Engineer: The target is arsenate reductase from Nitrosomonadales, and the binder is a 69-residue minibinder.

Target sequence: MTKRDISLLQVYGIKNCNTVKKSLDWLSDNNHAYEFFDVKKGVLDKALLREWIQGMSISYTWLNLVNKASSSWKQLSSESKAELVTSEDAINMIIKKPTIMKRPVITRQGKIIIIGFDQTLYKEQLK

Starting binder: GPLTPRQARMARDQKRRVYAIIRRAREKFPRGKAEELIRPLRRNYNGLVKARKYDTLDRGLRLHEDWVA

Here is the predicted structure of the unmutated complex.
């Protein structure tokens, strides 16, 4: 495998999100190669999300993928929020409305390594 | 090596919180759905305590507590 294949990061997010911008700036400033995937452009599917959830480290659960601070979440009815109980519920909801997903999601070789942006966490996990 | 006093306090608190989350999930959700929440919680708890990653576990417990509130 080439150095690029092993180290290349995939970043899933939304172009005009401040948190995503901070993440991409940090990655560039620290010489991490990445590809960006705009989640609003049909890059997510159920198979991908299931693989993420199955392969998550013990630091994460599927709950980490749902952004309850997003406006998209806040606009959901109380009934819709209460029905979100399982990982399949989250997958279905994210596919229907990708802006509910926590961003950015950073993967390498198909496995989530970081969700969100936290400079200390990035320094610890992205050497 | 033995836990530090801070780690010991966090371990005791987090054990209590895990049991509370499990009890609340079983009260709030249908059994099958409750177990879908509990299974990853138990896995993460066991692994993170073994690794002494108490701050990471604390963040995960806050998410679960919010979810079952």
């Amino acid at each position: 495998m080439t150095k690029r294949d092993i180290s290349l990061l995939q970043v899933y997010g939304i172009k005009n999100c401040n948190t995503v911008k901070k993440s991409l700036d940090w990655l560039s400033d620290n010489n991490h190669a990445y590809e960006f995937f705009d989640v609003k452009k049909g890059v997510l599917d159920k198979a991908l999300l299931r693989e993420w959830i199955q392969g998550m480290s013990i630091s994460y659960t599927w709950l980490n993928l749902v952004n309850k601070a997003s406006s998209s979440w806040k606009q959901l009815s109380s009934e819709s929020k209460a029905e979100l109980v399982t990982s399949e519920d989250a997958i279905n909801m994210i596919i229907k409305k990708p802006t509910i997903m926590k961003r950015p999601v950073i993967t390498r070789q198909g496995k989530i390594i970081i969700i969100g942006f936290d400079q200390t966490l990035y320094k610890e996990q992205l050497k | 090596g033995p836990l530090t006093p801070r780690q010991a306090r966090m371990a005791r608190d987090q054990k209590r919180r895990v049991y509370a989350i499990i009890r609340r999930a079983r009260e709030k959700f249908p059994r099958g759905k409750a177990e879908e929440l509990i299974r990853p919680l138990r896995r993460n708890y066991n692994g993170l305590v073994k690794a002494r990653k108490y701050d990471t576990l604390d963040r995960g417990l806050r998410l679960h507590e919010d979810w079952v509130a």

Where does the binder sit?

Analyst: On a patch of loops and helices, mainly target Ile58 to Lys68 and Ala82 to Asp89, which it faces with its second and third helices. Every structure and binding outcome here is computed, not measured.

Engineer: The starting binder is our working design. Does editing its phenylalanine 29 to tyrosine and leucine 48 to tyrosine strengthen its hold?

Analyst: No, predicted binding gets weaker. Binder Phe29 rests on target Val85, and binder Leu48 on target Ile58. Those greasy partners may suit tyrosine's hydroxyl poorly, but the variant has no reliable pose to inspect.

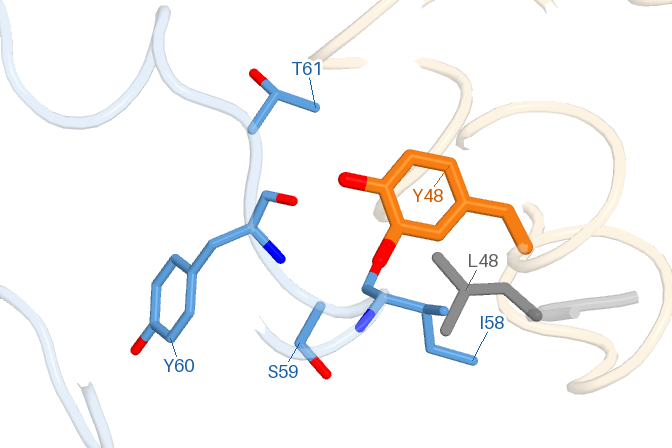
Leucine 48 to tyrosine near target Ile58, with the old side chain gray, the new one orange and target residues blue. The close-ups each come from a single predicted structure, whose polar contacts are dashed; the description keeps to bonds found in a majority of the models.

Engineer: Does leucine 63 to valine, with tryptophan 67 to isoleucine, sacrifice binding strength?

Analyst: Yes, predicted strength drops. Binder Leu63 touches target Asn64, while binder Trp67 spreads across target Leu63, Val66, Lys68, Trp73 and Leu84. The new contacts are uncertain, but smaller side chains probably cannot cover that surface.

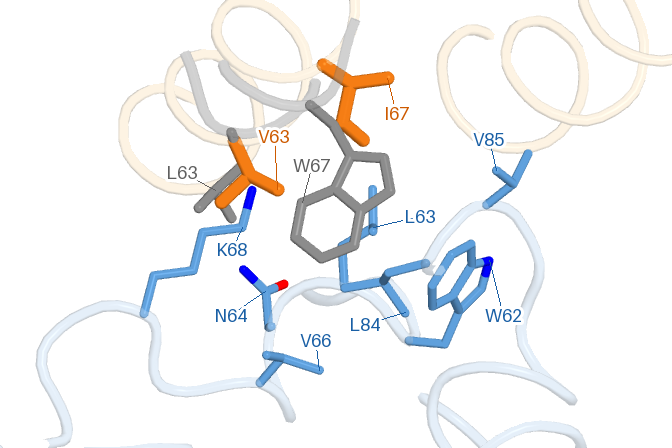
Tryptophan 67 to isoleucine and leucine 63 to valine, near target Leu63, Asn64, Lys68 and Leu84.

Engineer: Can lysine 33 to glutamate plus asparagine 44 to serine out-bind the working design?

Analyst: No, it is predicted to fall short, with no dependable placement. Binder Lys33 forms a salt bridge with target Asp89, which glutamate could repel. Binder Asn44 hydrogen-bonds to the backbone of target Ile58 and Tyr60, perhaps beyond serine's reach.

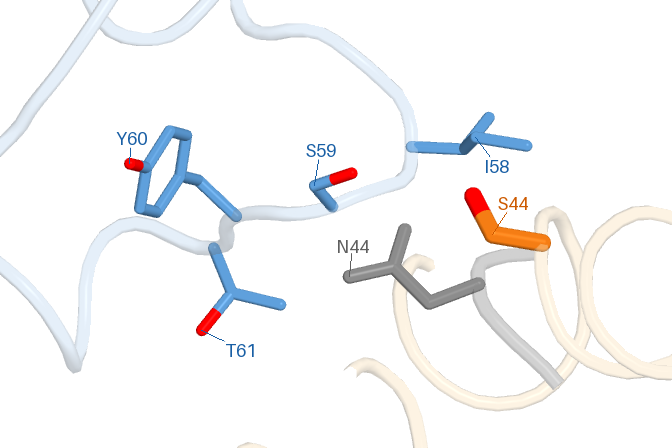
Asparagine 44 to serine, overlaid on the earlier design's pose, near target Ile58 and Tyr60.

Engineer: Is the leucine 37 to isoleucine variant going to bind worse?

Analyst: Yes, worse in the prediction. Binder Leu37 lies against target Leu63. Isoleucine is similarly greasy but branches nearer the backbone, so shape may matter, though its own fit is unresolved.

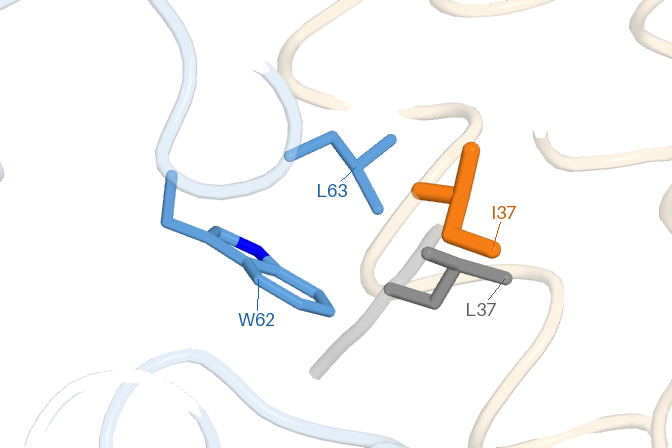
Leucine 37 to isoleucine beside target Trp62 and Leu63.

Engineer: Would I regret ordering asparagine 44 to serine with leucine 63 to phenylalanine?

Analyst: Probably; modelled binding gets worse. Serine may forfeit asparagine's bonds to the target backbone, and phenylalanine may crowd target Asn64. Without a trustworthy pose, both are guesses.

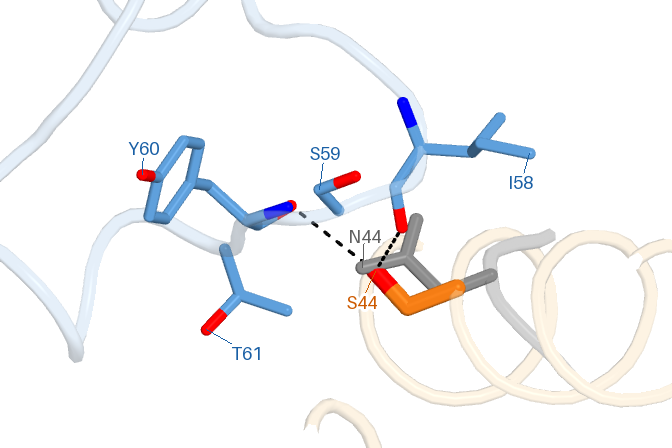
Asparagine 44 to serine beside target Ile58 through Thr61.

Engineer: Does phenylalanine 29 to tyrosine with leucine 48 to methionine tighten the grip?

Analyst: No, the expected grip weakens, and the pose is unclear. The original side chains meet target Val85 and Ile58, respectively. Both variants containing binder Tyr29 fare worse, which casts suspicion on it without isolating it.

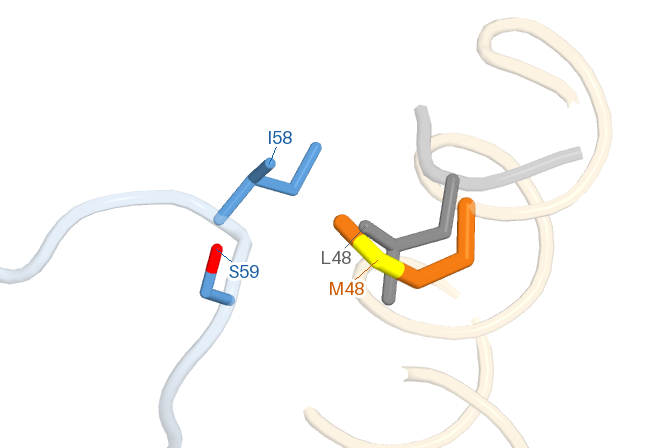
Leucine 48 to methionine near target Ile58 and Ser59.

Engineer: Does leucine 63 to isoleucine with aspartate 66 to valine cost any strength?

Analyst: Yes, computed strength is lost. Valine cannot keep binder Asp66's salt bridge to target Lys68, and isoleucine may fit differently against target Asn64. The variant's placement is too uncertain to say more.

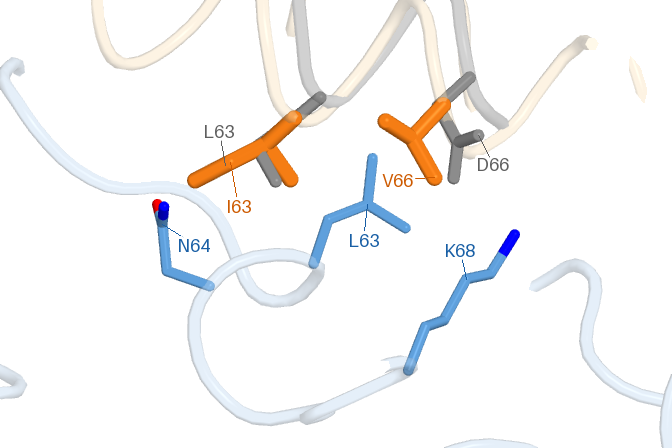
Leucine 63 to isoleucine and aspartate 66 to valine, near target Leu63, Asn64 and Lys68.

Engineer: Can leucine 63 to histidine alone beat the working design?

Analyst: No, its predicted binding falls short, and no clear pose emerges. Although target Asn64 is polar, this single edit suggests that leucine's nonpolar shape suits the spot better than a polar ring.

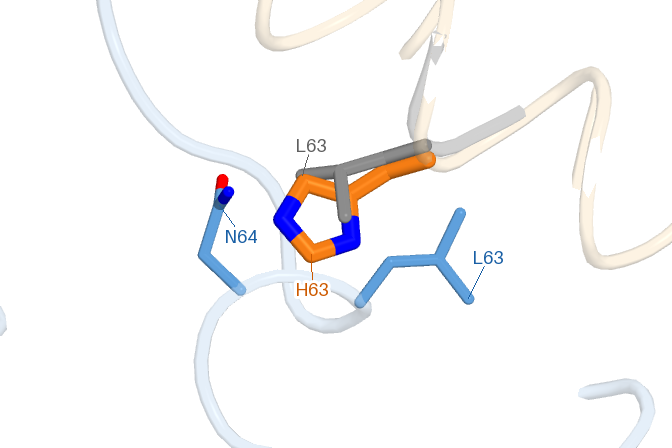
Leucine 63 to histidine beside target Leu63 and Asn64.

Engineer: Is proline 40 to leucine with tyrosine 54 to phenylalanine going to bind worse?

Analyst: No, it is predicted to bind far better, and becomes the working design. Binder Leu40 touches target Thr61, as proline does, while binder position 54 has no steady contact before or after. Binder Glu36 gains hydrogen bonds to target Trp62 and Ser87, though binder Lys33 leaves target Val85 and binder Trp67 leaves target Val66. Proline interrupts helical hydrogen bonding, so replacing it may settle the second helix, but neither edit is tested alone.

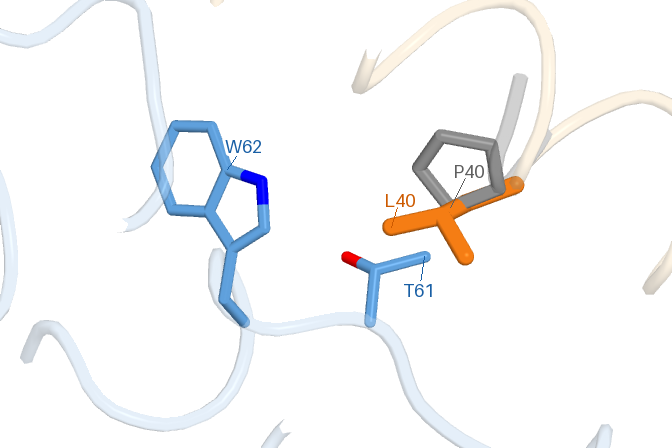
Proline 40 to leucine beside target Thr61 and Trp62.

Engineer: Would I regret adding phenylalanine 29 to leucine and leucine 37 to phenylalanine?

Analyst: Probably; predicted binding is far worse. Binder Phe29 meets target Val85, and binder Leu37 now sits against target Thr61 and Trp62. The swap yields no credible pose; it might leave a gap at the first spot and crowd the second.

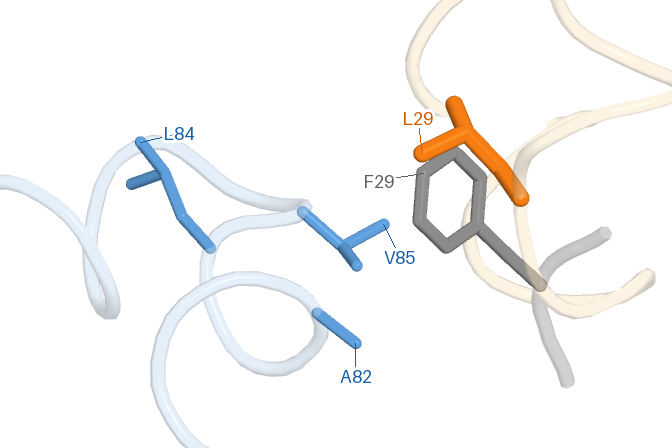
Phenylalanine 29 to leucine near target Ala82, Leu84 and Val85.

Engineer: Does arginine 43 to lysine with histidine 64 to tyrosine strengthen the hold?

Analyst: No, modelled binding stays roughly where it is, so neither edit is kept. Binder Lys43 loses arginine's hydrogen bond to the backbone of target Ser57. Binder Tyr64 retains target Leu63 but loses histidine's bond and packing with target Thr61. Binder Glu36's hydrogen bonds also go, while binder Lys33 gains contacts with target Glu83, Val85 and Thr86, possibly compensating.

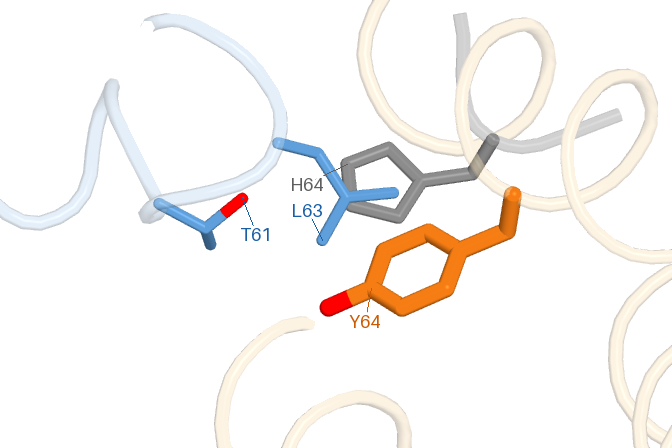
Histidine 64 to tyrosine beside target Thr61 and Leu63.

Engineer: Does phenylalanine 29 to tyrosine with aspartate 66 to asparagine sacrifice strength?

Analyst: Yes, predicted strength falls. Binder Tyr29 still meets target Val85, but neutral binder Asn66 only grazes target Lys68, and binder Trp67 loses a hydrogen bond to the backbone of target Leu84. The missing salt bridge is a plausible cause, though tyrosine may contribute.

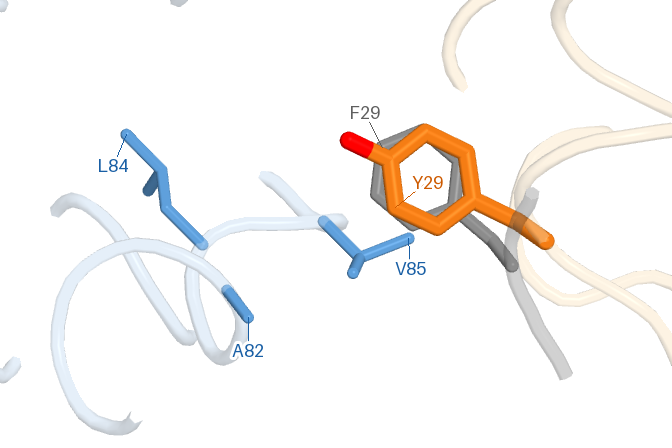
Phenylalanine 29 to tyrosine near target Leu84 and Val85.

Engineer: Can asparagine 44 to threonine plus leucine 63 to glutamate out-bind the working design?

Analyst: No, it falls far short in the prediction and cannot be placed reliably. Binder Asn44 bonds to the backbone of target Ile58, which threonine may not reach. Binder Leu63 nestles against target Leu63 and Asn64, where burying a charge could be costly.

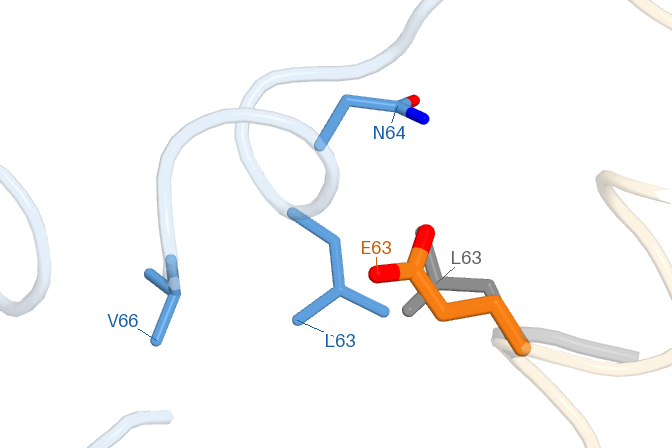
Leucine 63 to glutamate, overlaid on the earlier design's pose, near target Leu63 and Asn64.

Engineer: Will phenylalanine 29 to leucine with arginine 43 to histidine bind worse?

Analyst: Yes, far worse as modelled. The shorter replacements might miss target Val85 and the backbone of target Ser57, respectively, but their contacts are unresolved.

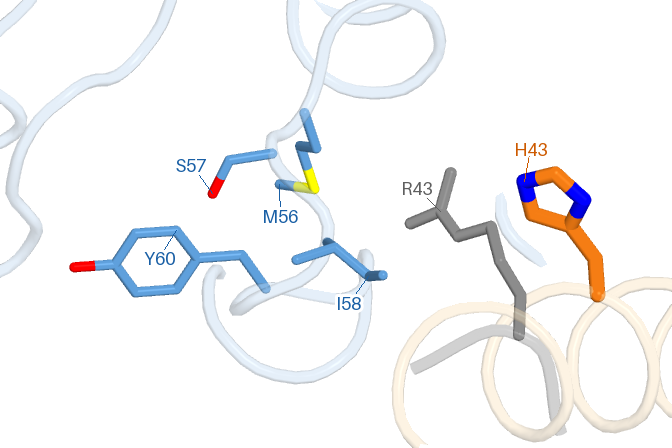
Arginine 43 to histidine near target Met56, Ser57 and Ile58.

Engineer: Is phenylalanine 29 to isoleucine with leucine 63 to methionine an order I'd regret?

Analyst: Probably; expected binding drops sharply, leaving no convincing pose. Both positions stay hydrophobic, so the fit against target Val85, or against target Leu63 and Asn64, seems to depend on shape too.

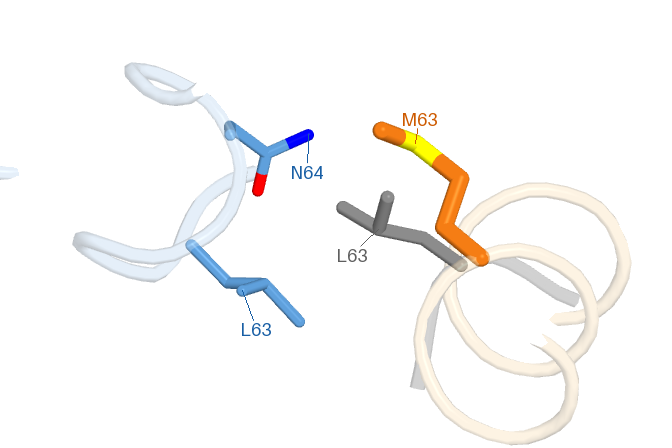
Leucine 63 to methionine, overlaid on the earlier design's pose, near target Leu63 and Asn64.

Engineer: Does glutamate 36 to glutamine with arginine 43 to histidine strengthen binding?

Analyst: No, predicted binding gets far weaker. Binder Glu36 hydrogen-bonds to target Trp62 and Ser87, and binder Arg43 to the backbone of target Ser57; what replaces those bonds is unclear. Both variants with binder His43 suffer badly, so glutamine need not be the cause.

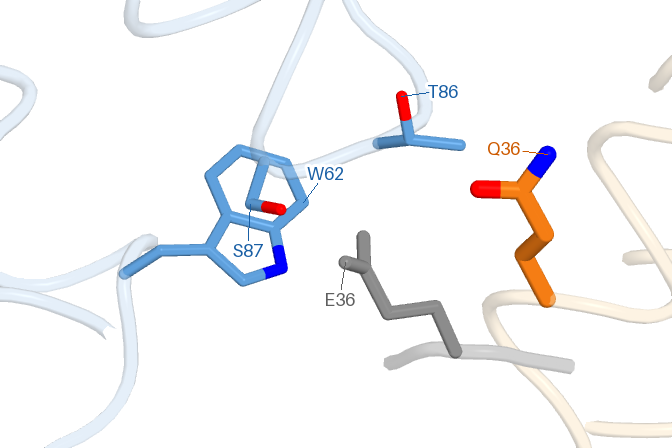
Glutamate 36 to glutamine near target Trp62, Thr86 and Ser87.

Engineer: Does histidine 64 to phenylalanine give up binding strength?

Analyst: No, predicted strength improves, and the edit joins the working design. Binder Phe64 loses histidine's hydrogen bond to target Thr61 but still presses against target Thr61 and Leu63, whose carbon surfaces may prefer a nonpolar ring. Binder Lys33 gains contacts and binder Glu36 loses its hydrogen bonds. That exchange also occurs in the tied variant containing binder Tyr64, so it cannot alone explain the gain.

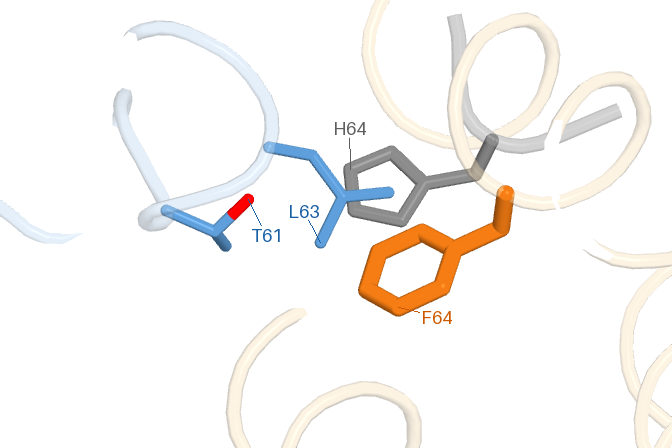
Histidine 64 to phenylalanine beside target Thr61 and Leu63.

Engineer: Can glutamate 27 to lysine plus asparagine 44 to glutamine out-bind that working design?

Analyst: Yes, it is predicted to, and both edits are kept. Binder Gln44 retains asparagine's bond to the backbone of target Ile58 and its contact with target Thr61, and adds a bond to the backbone of target Ser59. Its longer reach may help. Binder position 27 has no lasting target contact either way, but its charge reversal could still contribute.

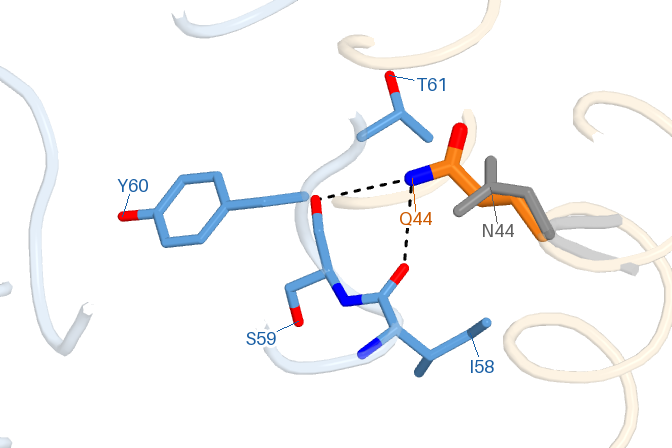
Asparagine 44 to glutamine near target Ile58, Ser59 and Thr61.

Engineer: Which design comes out best overall?

Analyst: That one, predicted to bind far better than the start, with a confidently modelled interface. It carries glutamate 27 to lysine, proline 40 to leucine, asparagine 44 to glutamine, tyrosine 54 to phenylalanine and histidine 64 to phenylalanine.

Final binder: GPLTPRQARMARDQKRRVYAIIRRARKKFPRGKAEELIRLLRRQYNGLVKARKFDTLDRGLRLFEDWVA

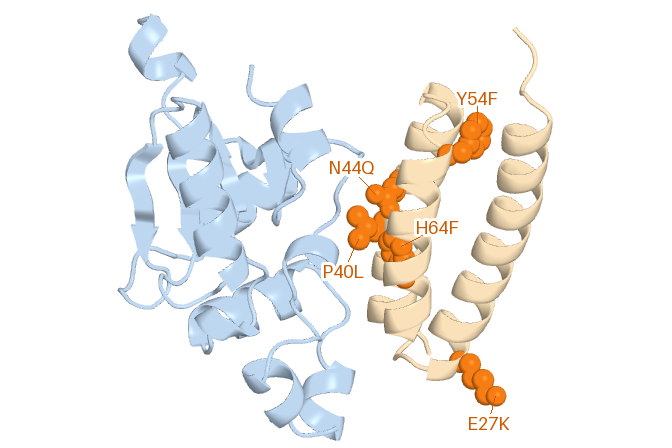
The whole final complex, with the target pale blue, the binder pale orange and side chains that differ from the start as orange spheres.

Engineer: So what does this target want from a binder?

Analyst: The predictions favor closely fitted nonpolar side chains: binder Leu63, Phe64 and Trp67 around target Leu63, binder Phe29 and Leu37 on target Val85, binder Leu40 on target Thr61 and Trp62, and binder Leu48 on target Ile58. Around these, they favor a long amide at binder position 44 for the target's loop backbone, and complementary charges, with binder Lys33 facing target Asp89 and binder Asp66 facing target Lys68.

Single edits to the binder support phenylalanine at 64 and argue against isoleucine at 37 and histidine at 63. Less certainly, paired edits suggest avoiding proline at 40, histidine at 43, shorter side chains at 44 or 67, replacements for Phe29 or Leu63, and the loss of either salt bridge.